Student: The target is a YbaK/aminoacyl-tRNA synthetase-associated domain-containing protein from Vibrionaceae, and the binder is a 79-residue minibinder.

Target: MYADPNWQTPVTAALDSAHIRYQILWQSRATQSIEETAKQRGIDPSQMLKTMVLRDMGGRYAVACVPGDQQVSPPKVRQRLGWRRMTLASAQQVQSTTGYARGTVAPLGLSPDLALVFDEQIWDYETVTISSGDPHAGLWVRVKDLLALCQPLRAEICRNRANQMKE

Starting binder: DYKELFEYLEKNYKDKNPEIYQILKDSLEHLVYYYEFEGDKEFENMSLLDAFFELFDEYKDEIDEDEMEEVKEEIREDL

Computed backbone of the complex, before any changes:
Amino acid sequence: MYADPNWQTPVTAALDSAHIRYQILWQSRATQSIEETAKQRGIDPSQMLKTMVLRDMGGRYAVACVPGDQQVSPPKVRQRLGWRRMTLASAQQVQSTTGYARGTVAPLGLSPDLALVFDEQIWDYETVTISSGDPHAGLWVRVKDLLALCQPLRAEICRNRANQMKE
Amino acid sequence: DYKELFEYLEKNYKDKNPEIYQILKDSLEHLVYYYEFEGDKEFENMSLLDAFFELFDEYKDEIDEDEMEEVKEEIREDL
């Protein structure tokens, strides 16, 4: 049923074209919770990459990937890029710049005009999941393969978590 | 609730200090994204206002520190 032989997204097309192996992690419901999605997929939330679209005050867009249990810091992203003050892009801006709905963005199938930054912790993982563009499926890939295809900028871009500081 | 906070920010800062207003608004929109899309427990033991200020504080190197503290005090006193 969820194994439609014709199922394809721009993300899987990019991986297929690059001859990169991946596993499809199906889930029965689209969810918005990182914890619930990780539970349904049987993986650690930290290995679920979140792909966030940011905009600077000059109207430039960047894409940032961070571990699923952490938050992006727009100021750290802007510092790495040397850009103006940054914030999260709106849902409409995400759709218009990437073609993905907010919450389903992947670091693949993007315009080469978008800057792409991965948090440095991602280099410490062997495998991660990324969105497929379909809220019912994540894609499990090797970090080495993802990095080779994406060629992202590397920087520390996660914010210091309040709970971690207050423990 | 965050609707009340959005209305407060617009009323009190949009015309008075547009640069600070935009940073405040961006921080609150980031917080709403968090509650709606991530379910992150980082803020579960905080008031809405304290969580909002945690995100606002990410901009501490981009605005005057004394002005930031003054704004936080004004918001706490009024809400």

How does the binder sit?

Tutor: On helix 2, I23 and D26 meet the target's R85, while H30 and Y33 rest against its L88. The binder's loop residue E42 and helix 3 residues E54 and E58 form salt bridges with the target's R159. Every structure and outcome here comes from computation, not experiment.

Student: Binder I23 touches target R85, and E42 contacts target R159, R161 and A162. Would you expect I23W with E42Y to help engagement?

Tutor: No, it should hinder it severely. The mutant has no reliable placement. Added bulk or the lost charge could be responsible, but the two changes cannot be separated.

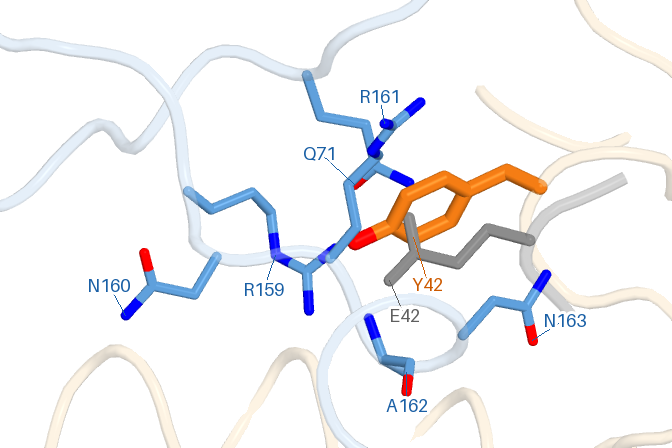
E42Y laid onto the earlier pose near target R159 and R161, with the old side chain gray, the new one orange and target residues blue. Throughout, dashed lines are the polar contacts of just the one model drawn; the text goes by what most predictions agree on, which may be fewer bonds.

Student: Loop residue F37 only grazes target S33, I34 and R102. How does F37H affect affinity?

Tutor: Predicted affinity falls sharply, and the binding position becomes uncertain. Such faint contacts don't explain that; perhaps the hydrophobic ring supports the binder's own loop.

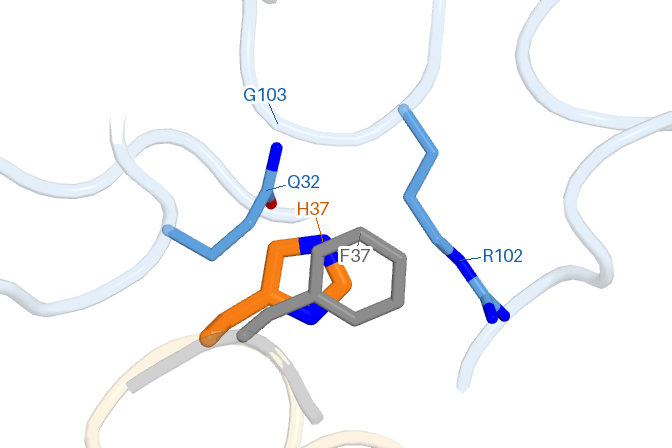
F37H laid onto the earlier pose near target Q32, R102 and G103.

Student: G39, in that loop, brushes target E35. What is the expected outcome of G39R?

Tutor: Likely comparable to the best design so far, so it is not kept. The arginine merely skims target S33. Binder D40 gains a salt bridge to target R161 while E58 loses its bridge to R159, possibly an even trade.

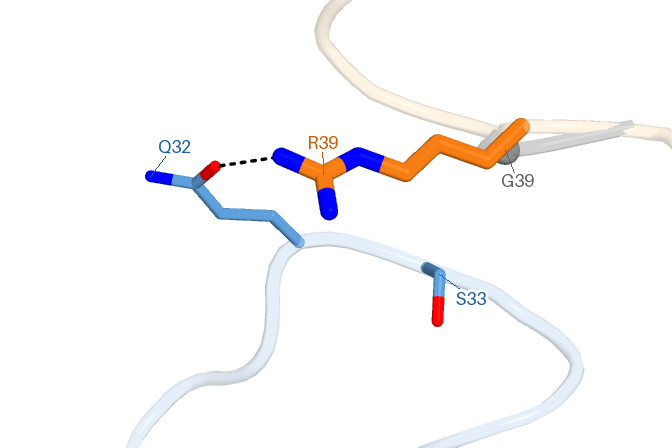
G39R near target Q32 and S33.

Student: The binder's E36, on helix 2, has no lasting contact with the target. Should E36M help?

Tutor: No, it should hinder engagement. Methionine finds no partner either, so contacts leave this unexplained. An exposed position may simply suit a charged side chain better.

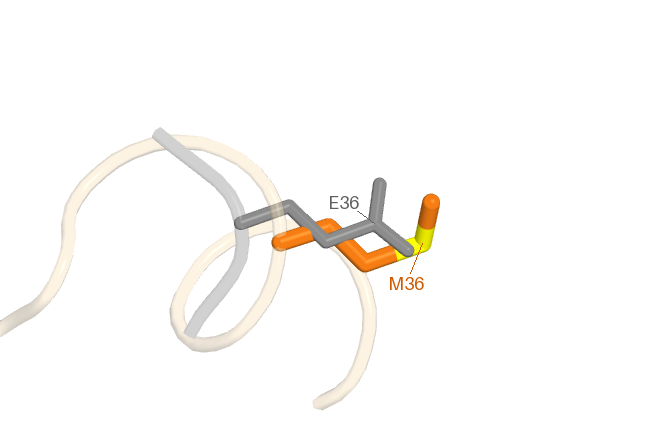
E36M, with no target residue close enough to be drawn.

Student: Y34, also on helix 2, leans against target Q71. What does Y34A do to affinity?

Tutor: Predicted affinity increases, making this the best design so far. Alanine hardly reaches Q71. Binder E62 gains contact with target P75, while L55 leaves R159. Removing the ring may let the neighbouring residues settle better around Q71.

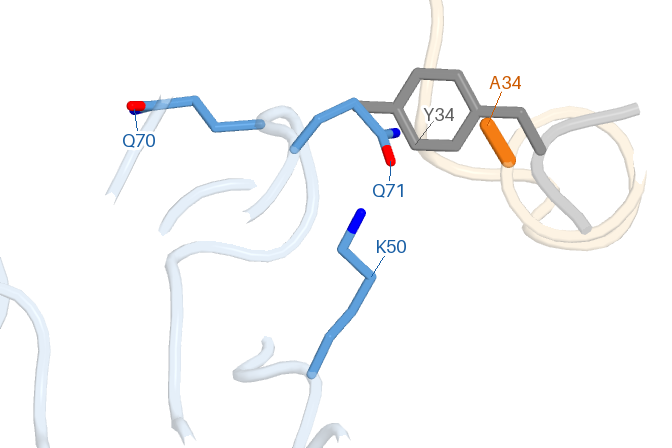
Y34A near target K50, Q70 and Q71.

Student: Binder H30 now hydrogen-bonds to target Q71 and touches V72, P74 and L88. How should H30I compare?

Tutor: Likely about the same, so histidine stays. Isoleucine keeps only P74 and L88, and several loop contacts rearrange. Covering that hydrophobic patch may matter more than the hydrogen bond.

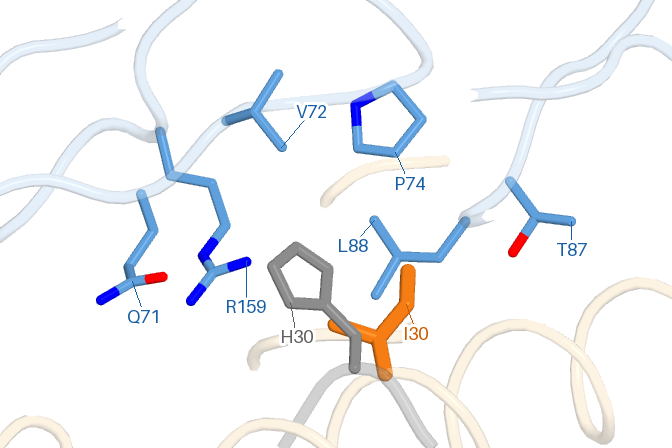
H30I near target Q71, V72, P74 and L88.

Student: F37 now rests on target K50. E58 hydrogen-bonds to target S73, touches P75 and pairs with R159. Would F37Y with E58Y help?

Tutor: No, engagement should suffer badly, and no dependable complex emerges. Putting a bulky neutral ring beside R159 is a plausible cause, but the new hydroxyl at 37 could also contribute.

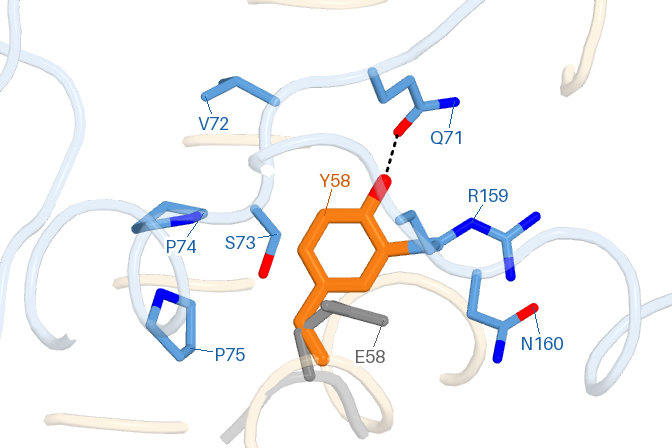
E58Y near target S73, P75 and R159.

Student: What about the effect on affinity of E58D, at that same glutamate?

Tutor: Predicted affinity decreases. Aspartate retains target P75 and the R159 salt bridge but loses the S73 hydrogen bond. It has the same charge and one carbon fewer, so reach seems to matter.

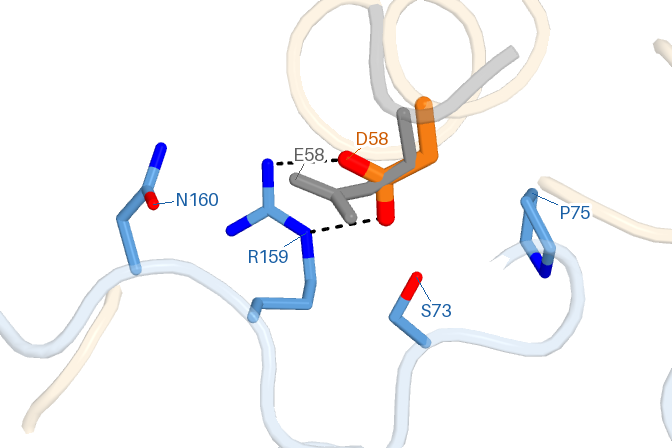
E58D near target S73, P75 and R159.

Student: Binder A34 grazes target Q71, while D40 hydrogen-bonds to it and pairs with target K50. What do you expect from A34N with D40K?

Tutor: Binding is likely impaired. Asparagine gains a hydrogen bond to Q71, but lysine holds neither of D40's partners. A positive charge near K50 may be unwelcome, or position 34 may be crowded; this mutant cannot tell us which.

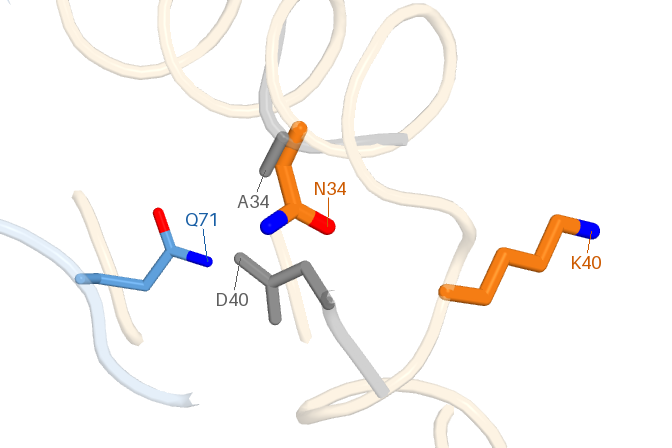
D40K and A34N near target Q71, with the old binder laid onto the new pose.

Student: E54, on helix 3, holds target R159 through a salt bridge and a backbone hydrogen bond. Should E54D help?

Tutor: No, it should hinder engagement. Both interactions survive, so the contacts offer no clear reason. Aspartate generally favors helices less than glutamate does, which might contribute.

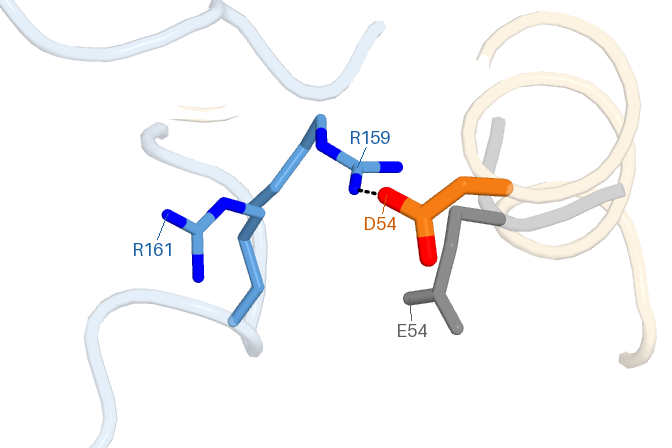
E54D near target R159 and R161.

Student: Binder E38 hydrogen-bonds to target S33 and lies near the target's E35 and E36. Binder E42 pairs with target R159. How does E38R with E42D affect affinity?

Tutor: Predicted affinity increases, and both changes enter the best design so far. R38 forms a salt bridge with target E35. D42 pairs with both R159 and R161 and touches Q70 and Q71. Turning repulsion into attraction and fitting the acid more snugly could each help, but neither is tested alone.

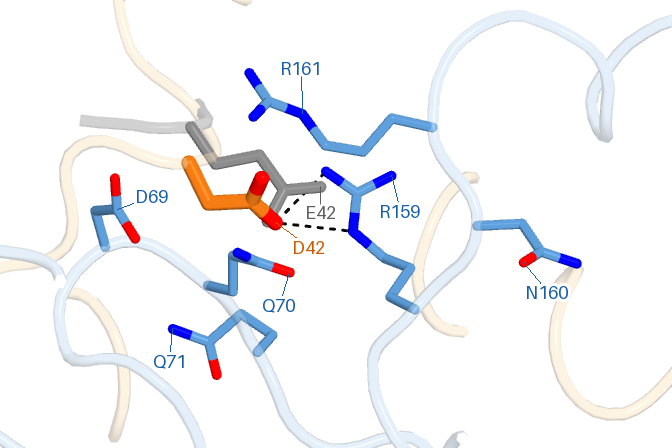
E42D near target Q70, Q71, R159 and R161.

Student: Y33 lies against target M52, L88 and R102 and hydrogen-bonds to the G103 backbone. E62 touches target P75 and pairs with R78. What is the outlook for Y33R with E62K?

Tutor: Binding is likely much impaired, with no trustworthy arrangement of the chains. Both changes put positive charge near target arginines, and one removes a ring from a hydrophobic patch. Either could be costly.

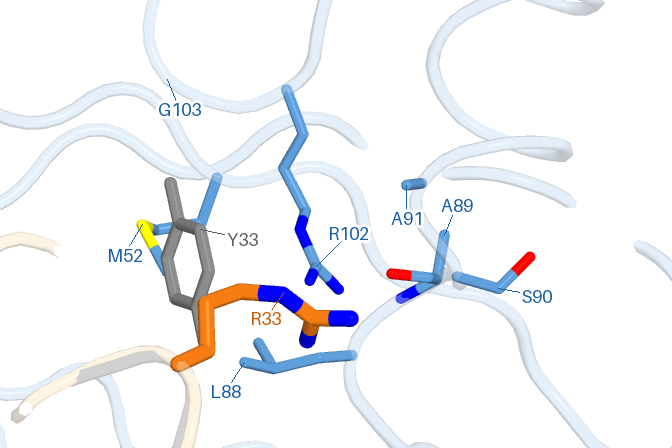
Y33R laid onto the earlier pose near target M52, L88, R102 and G103.

Student: With I23 still against target R85 and E62 beside P75 and R78, would I23A with E62A help?

Tutor: No, it should hinder engagement greatly, and the placement is again unreliable. Alanines would give up both hydrophobic contact and a salt bridge, though their shares of the loss are unknown.

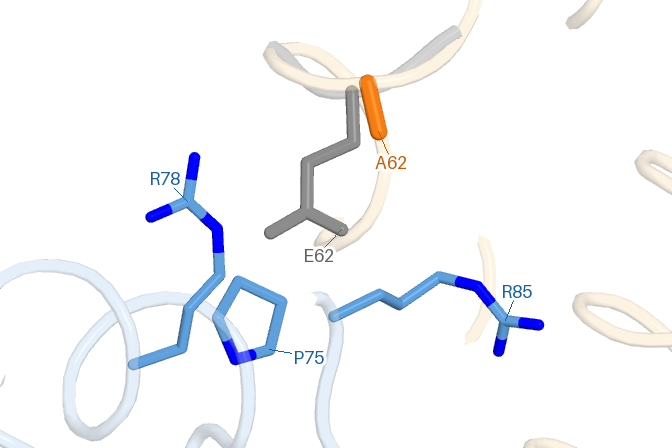
E62A laid onto the earlier pose near target P75, R78 and R85.

Student: D26, on helix 2, now touches only target T87. What does D26M do to affinity?

Tutor: Predicted affinity increases, so it joins the best design so far. Methionine spans target T87 and R85, and binder E19 and Q22 also pick up R85. A flexible nonpolar chain probably suits the carbon-rich stem of that arginine.

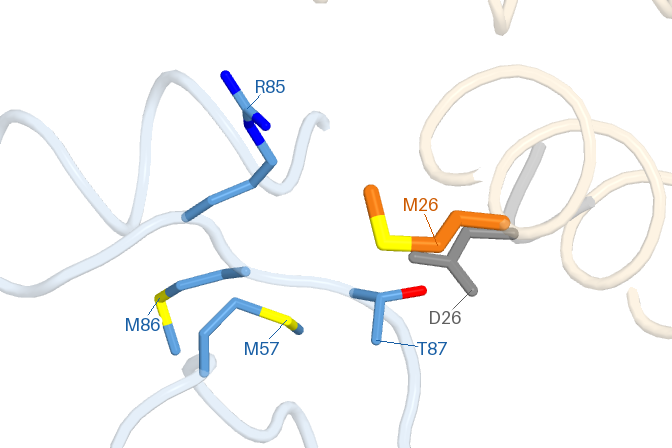
D26M near target M57, R85 and T87.

Student: A34 still only brushes target Q71. How should A34Y fare in this design?

Tutor: Binding is likely much impaired, so alanine stays. The ring presses against Q71 again, while binder H30 loses its contacts with target Q71 and V72. Together with Y34A, this suggests that bulk here disturbs its neighbours.

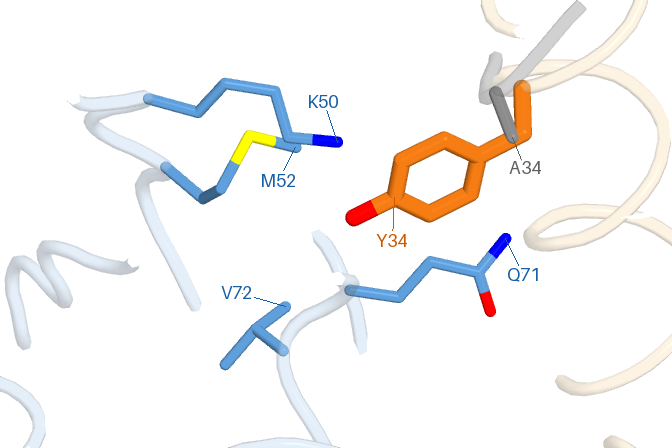
A34Y near target K50, M52, Q71 and V72.

Student: Besides touching target S73, P75 and R159, E58 now hydrogen-bonds to S73 and the N160 backbone. Would A34Y, beside Q71, help when combined with E58D?

Tutor: No, it should strongly hinder engagement. Y34 meets target M52 and Q71, while D58 pairs with R159 but loses S73 and N160. The tyrosine alone is costly, so this mutant says little about the aspartate.

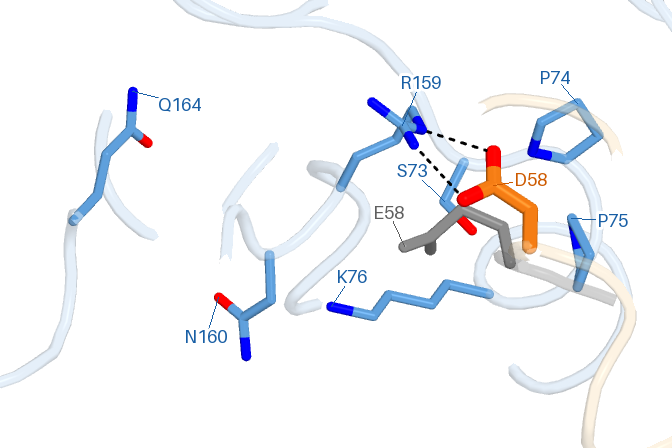
E58D in the double mutant, near target S73, P75, R159 and N160.

Student: Then how does E58D alone affect affinity, starting from those same contacts?

Tutor: Predicted affinity falls sharply, a bigger drop than in the earlier design. Again D58 gains a salt bridge to target R159 but gives up S73 and N160. With two hydrogen bonds now at stake, shortening the side chain plausibly costs more.

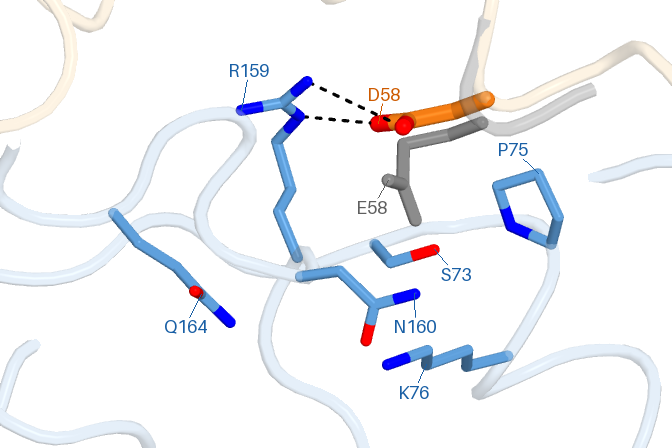
E58D alone, near target S73, P75, R159 and N160.

Student: Which design comes out best overall?

Tutor: The one carrying D26M, Y34A, E38R and E42D. It is predicted to bind far better than the start, with a confidently modelled interface.

Final binder: DYKELFEYLEKNYKDKNPEIYQILKMSLEHLVYAYEFRGDKDFENMSLLDAFFELFDEYKDEIDEDEMEEVKEEIREDL

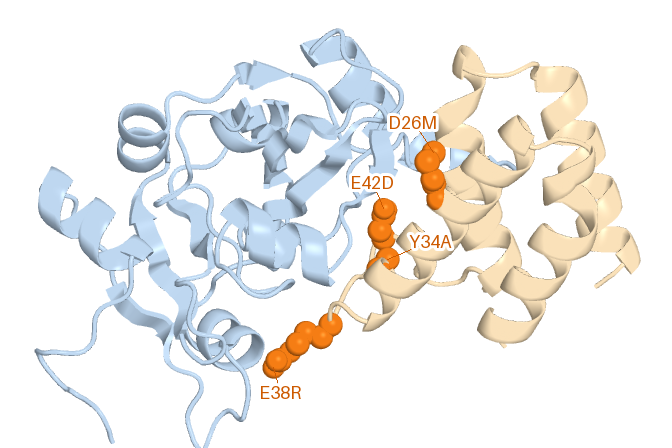
The final complex, with the target pale blue, the binder pale orange and side chains that differ from the start as orange spheres.

Student: So what does this target want from a binder?

Tutor: The predictions favor nonpolar contact along helix 2: methionine at 26 against target R85 and T87, histidine or isoleucine at 30 over P74 and L88, and a small alanine at 34 beside Q71. They also favor acids around target R159, particularly glutamate at 54 and at 58, where it reaches S73 and N160.

Evidence from paired changes is less certain, but supports binder R38 facing target E35, D40 facing K50, and D42 between R159 and R161. It also argues for keeping binder I23 and E62 by target R85, and Y33 over M52 and L88.

The predictions disfavor tyrosine at 34, shorter acids at 54 or 58, methionine at 36, histidine in place of F37 and, more tentatively, positive charges facing the target's K50, R78 or R102.